Design review of a nanobody against a bacterial PTS EIIA type-2 domain-containing protein

Target, the PTS EIIA type-2 domain-containing protein: MKILDLIDPQCIKLELESRKKKELAEEMADLLFQSGKIKEKEKVKETMMEREKKGSSGIGEGIAIPHIMSSEVSQTLMAFGQSKKGINFASIDGKPIYLVFLLIGPANDAMLHLKILAKLCRFLHNSLFKEALLNANSKEEIIQAFAEEEKREG

Starting nanobody, numbered sequentially rather than by an antibody scheme: QVKLQQSGGGLVQPGGSLRLSCAASESFHYLDILGWYRQAPGNQRELVATILSRGSPMYADSVKGRFTISRDNAKNTVYLQMNNLEPGDTAVYYCNLIDTSGRREDIDYWGQGTQVTVSS

Predicted complex (target, then binder):
């Protein structure tokens, strides 16, 4: 499974506008809605906020990986957002986040969901991959960064 | 090679509680994915709960609101608190670590299994 196969270019957003957690949930749900991936954006937003109440998906070092199960999708997909300004997300290290990886999948496919999370976490150990995403100025550069890391990981 | 040593479990009455523990032989990487699975006789092993870092956990629908997963990185230990146990929770429970460090020999690791029996 290639992570890039989960990311539609329409679900990539550079320069996220959000500054706080609720705003980010709205912005990411809207991204999925505008790209045609979901029909009920408020439902997805609420699911993201419910998930966050049990513990932040901000994993430190500027990264958040919100991961939810939803009947709004028939297959697992990923939305990606980059923030230049930083988002107050109550990360475990208390620092703002700049890279957001929203993973959303159908409720009955939890094993695939976890394997994709693990693969993404392995990608995020590579500082060159993270820097490429942080410094990207186009969707094409985001896509290329994922493609190159997929090739390196094999 | 990390080893996962499980403890806890046993026989309990319906409505009772148990706490399962799983101690690792080495430190968790903060992005390692930790989890609990269970297998009843004749069934496939199924996901019960997972946790990434100390962030939001995920639970199977059948255990939401009754089970809580947590991790203590200082003790290299993951826990499963099981409340309001039902006979349908009877199974062998396995802890799991999915390696995200890239430095371990295998991609995932399993504990030895712990029997949980909820009497009827």
């Amino acid at each position: 499974m290639k992570i890039l196969d989960l990311i539609d270019p329409q679900c990539i957003k550079l320069e996220l506008e959000s500054r706080k957690k609720k705003e980010l949930a709205e912005e990411m749900a809207d991204l999925l809605f505008q790209s045609g991936k979901i029909k009920e954006k408020e439902k997805v937003k609420e699911t993201m906020m419910e998930r966050e109440k049990k513990g932040s998906s901000g994993i430190g070092e500027g990264i958040a990986i919100p991961h939810i199960m939803s009947s709004e999708v028939s297959q697992t997909l990923m939305a990606f957002g980059q923030s230049k300004k930083g988002i107050n997300f109550a990360s475990i290290d208390g620092k703002p986040i700049y890279l957001v990886f929203l993973l959303i999948g159908p409720a009955n496919d939890a094993m695939l969901h976890l394997k994709i999370l693990a693969k993404l976490c392995r990608f995020l150990h590579n500082s060159l991959f993270k820097e490429a995403l942080l410094n990207a100025n186009s969707k094409e550069e985001i896509i290329q960064a994922f493609a190159e890391e997929e090739k390196r990981e094999g | 090679q990390v080893k996962l040593q499980q403890s806890g479990g046993g026989l309990v009455q319906p409505g009772g509680s148990l706490r399962l523990s799983c101690a690792a032989s080495e430190s968790f990487h903060y992005l390692d994915i930790l989890g609990w699975y269970r297998q009843a006789p004749g069934n496939q092993r199924e996901l019960v709960a997972t946790i990434l870092s100390r962030g939001s956990p995920m639970y199977a629908d059948s255990v939401k609101g009754r089970f809580t997963i947590s991790r203590d990185n200082a003790k290299n230990t993951v826990y499963l608190q099981m409340n309001n146990l039902e006979p349908g929770d009877t199974a062998v429970y396995y802890c799991n670590l999915i390696d995200t460090s890239g430095r371990r020999e295998d991609i995932d690791y399993w504990g030895q299994g712990t029997q949980v029996t909820v009497s009827s």

Every structure described here, and every gain, loss or tie in binding, was computed rather than measured.

1. Given Ser56Gln/Thr100Glu, the candidate was expected to fall short of the starting design in binding the target. The changes lengthened a polar side chain in CDR2 and put a negative charge in CDR3. Neither design could be placed reliably on the target, so no contacts explained the loss. The starting design remained the parent, the best design so far and the basis for the next change.

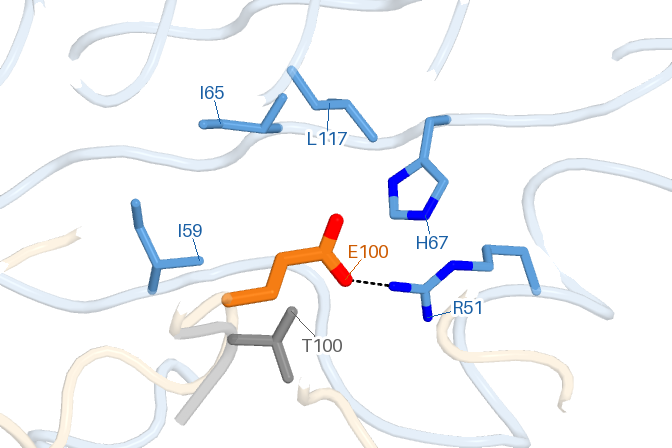
Thr100Glu near target Arg51, Ile59, Ile65, His67 and Leu117, with the old binder laid onto the new pose, the old side chain gray, the new one orange and target residues blue. Each close-up shows one of several predicted models, with close polar atoms joined by dashes; the text follows the consensus of the predictions, so the two can differ.

2. Predicted affinity for the target was reduced after Ser101Asp. A small hydroxyl side chain in CDR3 became a carboxylate, which costs more to take out of water. The binding position was uncertain both before and after, leaving the cause open, and the change was dropped.

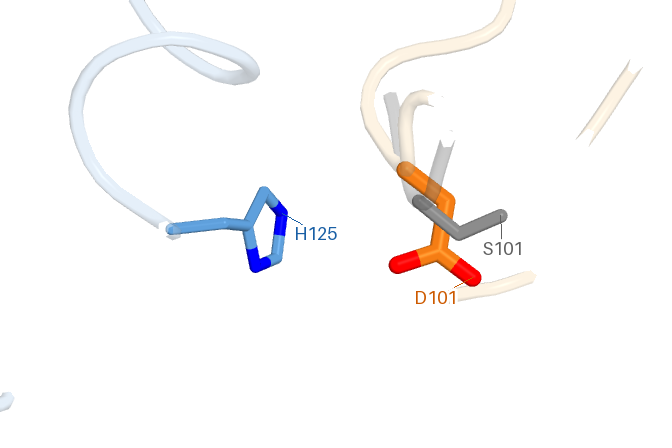
Ser101Asp shown with target His125.

3. For the Met58Phe candidate, the modelled interface bound worse than the parent's. This CDR2 position stayed hydrophobic but exchanged a flexible chain for a rigid ring. With no dependable structure for either complex, the loss could not be traced to a contact. Met58 stayed.

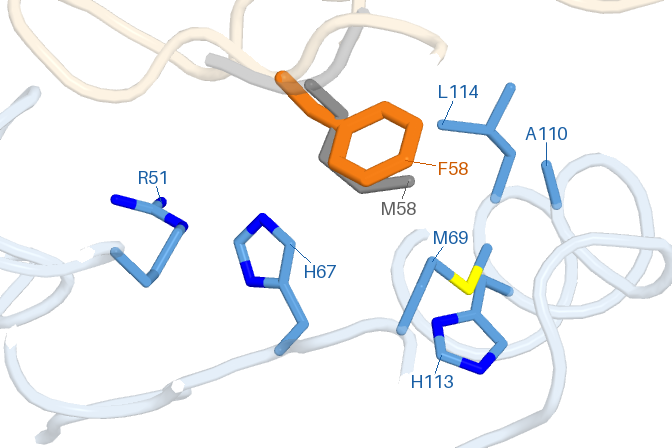
Met58Phe among target Arg51, His67, Met69, Ala110, His113 and Leu114.

4. Candidate Ser56Gln/Pro57Met had higher predicted affinity than the parent. The nanobody now took up a well-defined position, in which Gln56 of CDR2 hydrogen-bonded to target Arg51 and to the backbone of target Gly55 and Ser56, while lying against target Arg51 and Gly55. Binder Met57 made no lasting contact. Glutamine's longer reach may have helped, and removing proline may have freed the loop, but neither change was tried alone, and Gln56 had also been part of the weaker first candidate. Both were carried forward in the new parent.

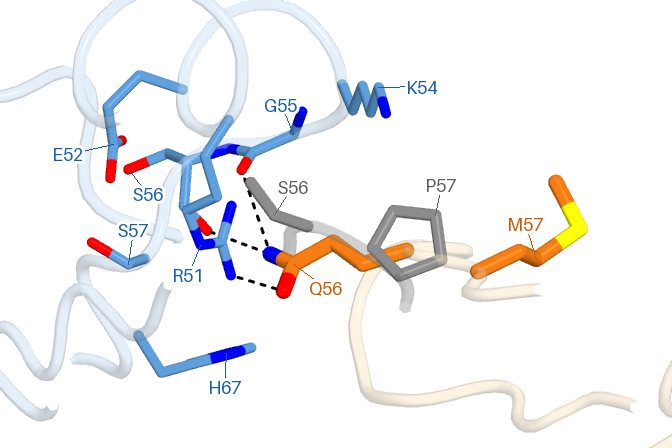
Ser56Gln/Pro57Met beside target Arg51, Glu52, Lys54, Gly55, Ser56, Ser57 and His67.

5. Asp108Asn was predicted to leave the nanobody binding far less tightly. In the parent, Asp108 of CDR3 rested against target Lys115 and formed a salt bridge with it, whereas the candidate had no settled binding position. Asparagine is nearly the same size but neutral, which suggested that the charge was what mattered. Asp108 was retained.

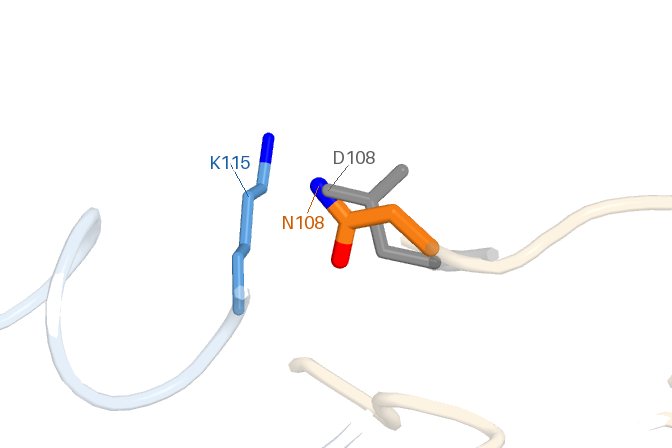
Asp108Asn with target Lys115, the candidate laid onto the parent's pose.

6. For Tyr30Phe/Thr50Asp, the prediction was greatly weakened binding relative to the parent. Tyr30 in CDR1 had hydrogen-bonded to the backbone of target Ile59 and leaned on target Ile92, while Thr50 in CDR2 had touched target Leu114. The candidate, which could not be placed with confidence, both lacked the tyrosine hydroxyl and carried a charge where that leucine had been met. Either could have been responsible, and neither change was kept.

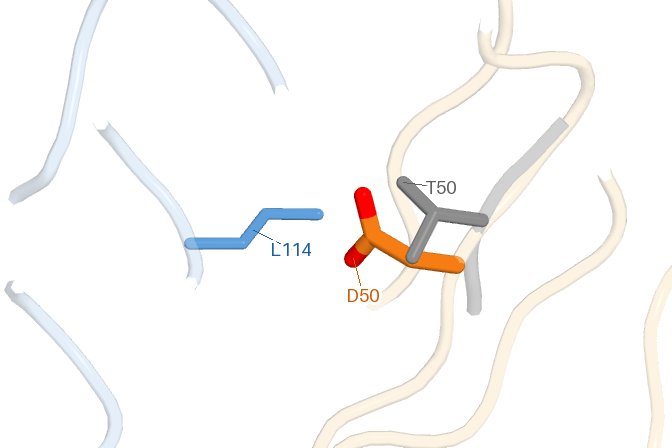
Thr50Asp shown with target Leu114.

7. Given Ser101Glu, the candidate was expected to fall far short of the parent in binding. Ser101 in CDR3 had hydrogen-bonded to target His125 through its backbone. Glutamate could in principle have kept that bond, yet the complex lost its defined arrangement. Together with Ser101Asp, this suggested that an acid was poorly tolerated here, although the contacts did not show why. The parent stood.

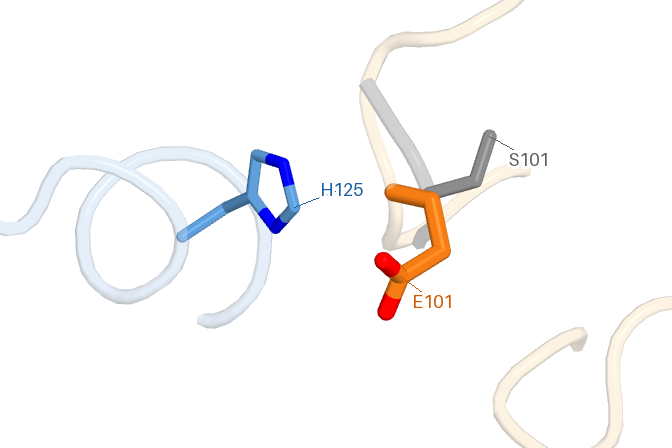
Ser101Glu shown with target His125.

8. Computed affinity for the target improved after Ile98Met. In CDR3, Ile98 had lain against target Leu114, Lys115 and Ala118, and methionine gave up Ala118 while keeping the others. Elsewhere, binder Leu47 reached target Leu114, binder Met58 reached target Met69, and the backbone of binder Arg104 hydrogen-bonded to target Arg122, though binder Gln56 lost its bond to the backbone of target Gly55. An unbranched, flexible side chain may have let the surrounding surface settle better against the target helix. This candidate became the parent.

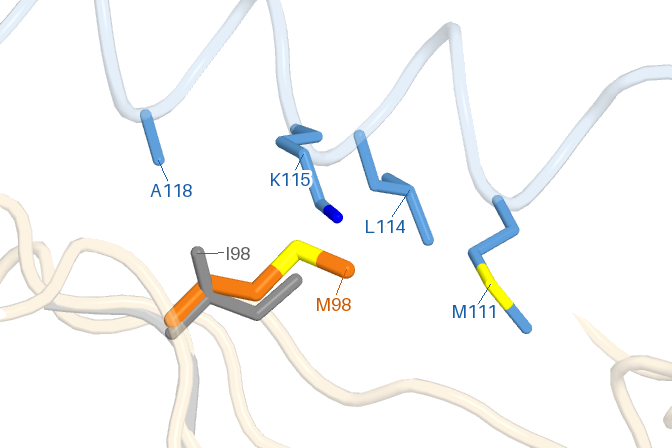
Ile98Met with target Met111, Leu114, Lys115 and Ala118.

9. For the Leu52Ile candidate, the modelled interface bound about as well as the parent's. Either side chain at this CDR2 position only grazed target His67, Leu114 and Leu117. Binder Tyr30 gained a hydrogen bond to the backbone of target Ile59, while framework Leu47 left target Ala110 and Leu114, and binder Met58 left target Met69. Exchanging similar hydrophobic groups seemed to be tolerated without benefit, and Leu52 stayed.

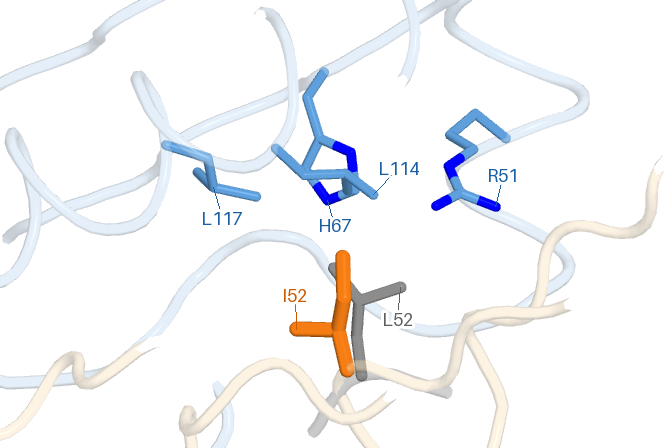
Leu52Ile with target Arg51, His67, Leu114 and Leu117.

10. Candidate Asp99Thr had much lower predicted affinity than the parent. The salt bridge from Asp99 in CDR3 to target Arg122 became a hydrogen bond from a neutral threonine. Binder Ser101 also lost its backbone bond to target His125, and binder Leu47 lost touch with target Ala110, although binder Tyr30 gained a bond to the backbone of target Ile59. A hydroxyl was apparently a poor substitute for a charge opposite this arginine. The change was discarded.

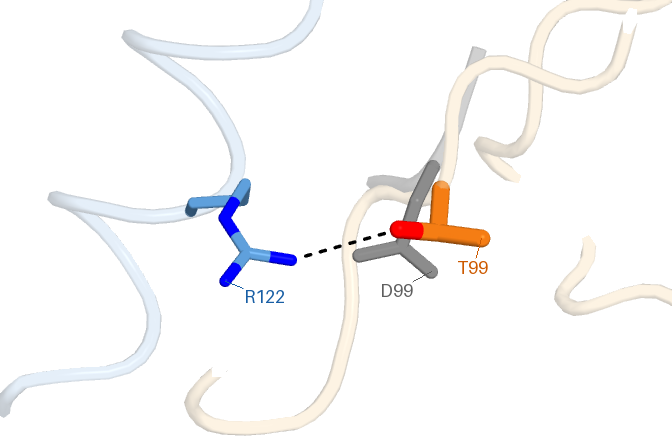
Asp99Thr shown with target Arg122.

11. Arg54Phe was predicted to leave the nanobody binding about as tightly as before. Arg54 in CDR2 had rested on target Ile92, and phenylalanine touched both that residue and target Ile59. The positive charge therefore seemed dispensable, but the wider hydrophobic contact brought no clear advantage. The parent kept Arg54.

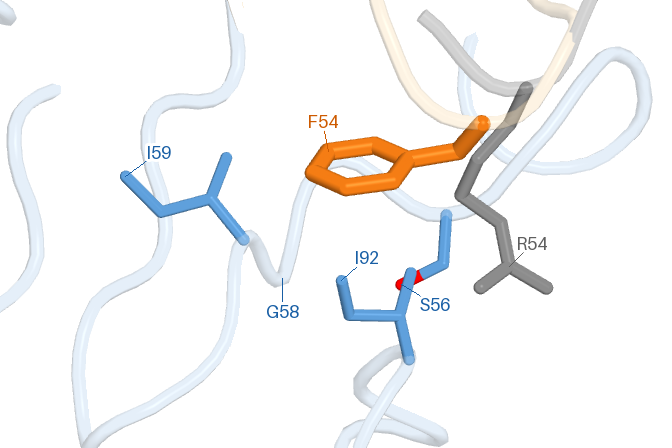
Arg54Phe with target Ser56, Gly58, Ile59 and Ile92.

12. For Ile33Gly, computed binding was greatly weakened relative to the parent. Ile33 in CDR1 had covered target Leu114, Leu117 and Ala118, a nonpolar helix face, and without it no reliable pose emerged. Glycine removed the whole side chain and probably loosened the backbone too, either of which could have unseated the nanobody. Ile33 was retained.

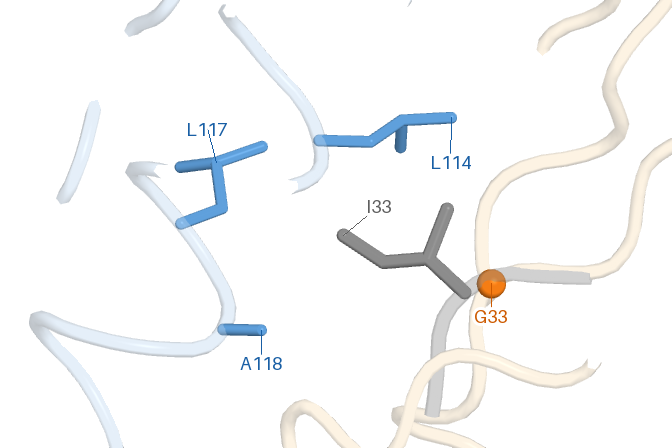
Ile33Gly with target Leu114, Leu117 and Ala118.

13. Given Gly102Arg, the candidate was expected to surpass the parent in binding by a wide margin. Local contacts did not explain this: Gly102 in CDR3 had only brushed target Arg122 and His125, and arginine only brushed target Arg122. The nanobody as a whole shifted, however, bringing its His29 onto target His125 and its Tyr30 onto target Ile59 and Glu61. Binder Tyr37, Met58 and Met98 parted from target Met111, Met69 and Lys115, respectively. Replacing a flexible glycine may have favored a loop shape that seated CDR1 better. The candidate became the parent.

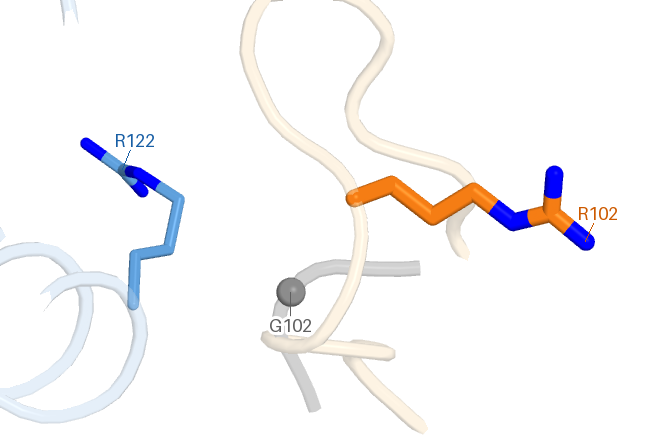
Gly102Arg shown with target Arg122.

14. Predicted affinity was sharply reduced after Leu52Asp. In the shifted parent, Leu52 of CDR2 sat against target Ile59, Leu117 and Cys121, and with aspartate the binding position became uncertain. Burying a carboxylate among such nonpolar neighbors was probably costly, a reading consistent with the earlier tolerance of isoleucine. The change was dropped.

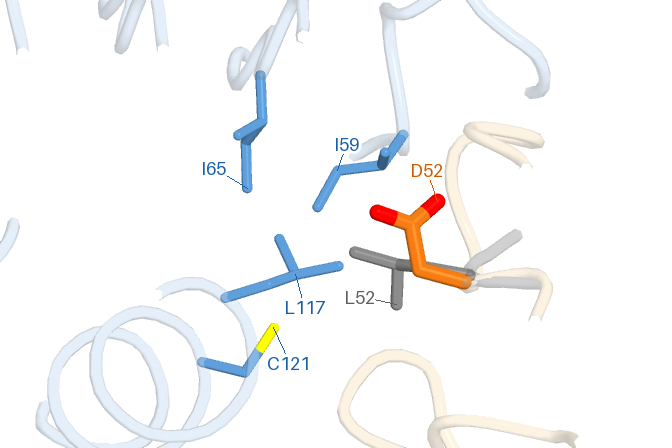
Leu52Asp with target Ile59, Ile65, Leu117 and Cys121, the candidate laid onto the parent's pose.

15. For the Gln56Ser/Ser101Ala candidate, the modelled interface bound worse. Gln56 in CDR2 had lain against target Leu117, whereas the shorter serine only skimmed target Arg51, Ser56 and Ile65, and binder Met58 lost contact with target Leu114. In CDR3, Ala101 preserved both the backbone hydrogen bond and the packing with target His125. The contacts pointed toward position 56, but the paired changes left that unproven. Neither was carried forward.

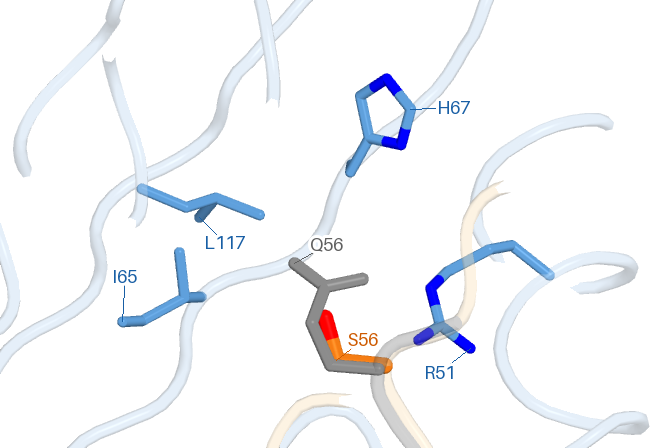
Gln56Ser with target Arg51, Ile65, His67 and Leu117.

16. Candidate Arg54Leu/Gln56Trp had far lower computed affinity than the parent. These CDR2 positions had touched target Ile92 and Leu117, respectively, and the candidate had no trustworthy pose. Since position 54 had accepted phenylalanine in an earlier parent, crowding by the bulky tryptophan was a plausible cause, though it was not isolated. The parent stood.

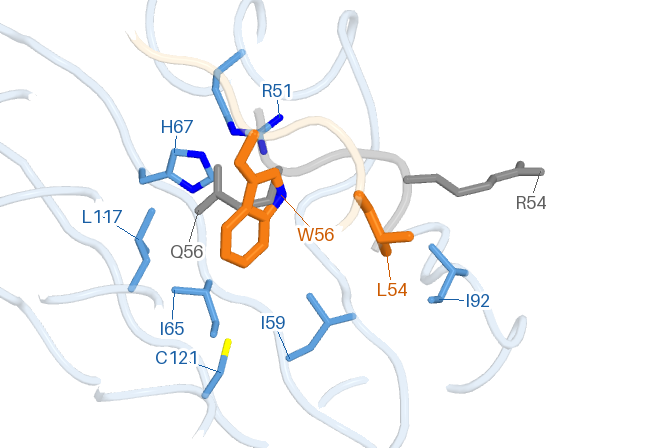
Arg54Leu/Gln56Trp among target Arg51, Ile59, Ile65, His67, Ile92, Leu117 and Cys121.

17. Leu31Trp was predicted to leave the nanobody binding much less tightly. Leu31 in CDR1 had nestled against target Cys121, Leu124 and His125, but tryptophan lay on target Arg122 instead. Binder Tyr30 and Ser53 came away from target Ile59, and binder Arg54 from target Ile92. New contacts of binder Tyr37 with target Met111 and binder Thr100 with target Ala118 did not compensate. The ring was probably too large for the leucine's site, and Leu31 stayed.

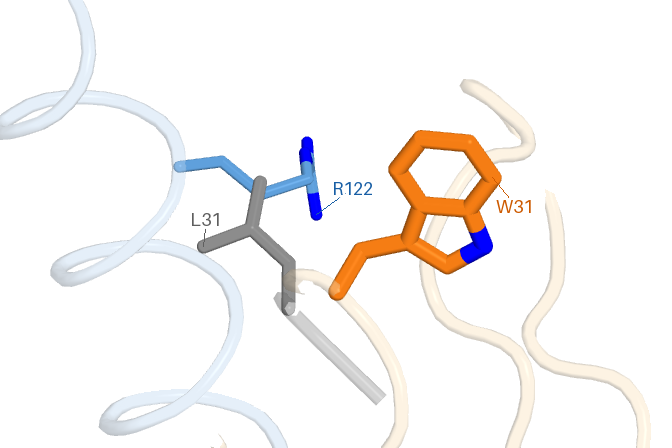
Leu31Trp with target Arg122, the old binder laid onto the new pose.

18. For Ser53Val, the prediction was greatly weakened binding relative to the parent. Ser53 in CDR2 had touched target Ile59, but valine, although more hydrophobic, held no steady contact. The nanobody moved, its Tyr30 leaving target Ile59 and Glu61 and its Leu31 leaving target Leu124. A branched side chain may have crowded the site or altered the loop's shape. The change was not kept.

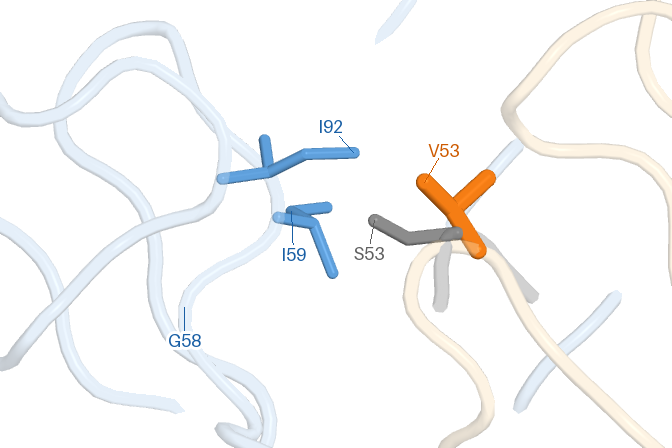
Ser53Val with target Gly58, Ile59 and Ile92.

The best design overall was candidate 13, which carried Ser56Gln/Pro57Met/Ile98Met/Gly102Arg. It was predicted to bind far better than the starting nanobody, and its interface was modelled with confidence.

Final sequence: QVKLQQSGGGLVQPGGSLRLSCAASESFHYLDILGWYRQAPGNQRELVATILSRGQMMYADSVKGRFTISRDNAKNTVYLQMNNLEPGDTAVYYCNLMDTSRRREDIDYWGQGTQVTVSS

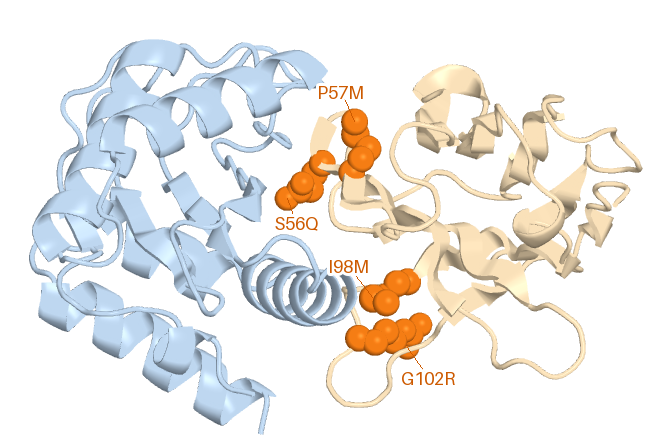
The whole final complex, with the target pale blue, the binder pale orange and the side chains that differ from the start as orange spheres.

The predictions favored a binder that covered the target's nonpolar helical surface, from Leu114 through Leu117, Ala118 and Cys121 to Leu124, along with target Ile59 in a nearby loop. Medium-sized aliphatic side chains at binder Leu31, Ile33 and Leu52 carried this contact, supported by Leu47, Thr50, Gln56 and Met58. Binder Tyr30 and a small Ser53 met target Ile59, while position 54, against target Ile92, accepted arginine or phenylalanine. Methionine was favored at binder position 98 and arginine at 102, apparently for their effect on the overall fit.

In CDR3, the predictions favored acids where they faced the target's basic residues. Binder Asp99 paired with target Arg122 and binder Asp108 with target Lys115 in earlier parents, and in the final pose binder Asp106 made the salt bridge to target Arg122. Binder Thr100 and Ser101 hydrogen-bonded to target His125, and binder Arg103 and Arg104 to the backbone of target Arg152 and Glu153, respectively.

On the binder, the predictions argued against neutralizing Asp99 or Asp108, placing an acid at 52 or 101, removing the side chain at 33, and adding bulk at 31 or branching at 53. Phe30, Asp50, Leu54, Trp56, Glu100, Ala101 and a return to Ser56 were disfavored only within paired changes, so their individual effects remained uncertain.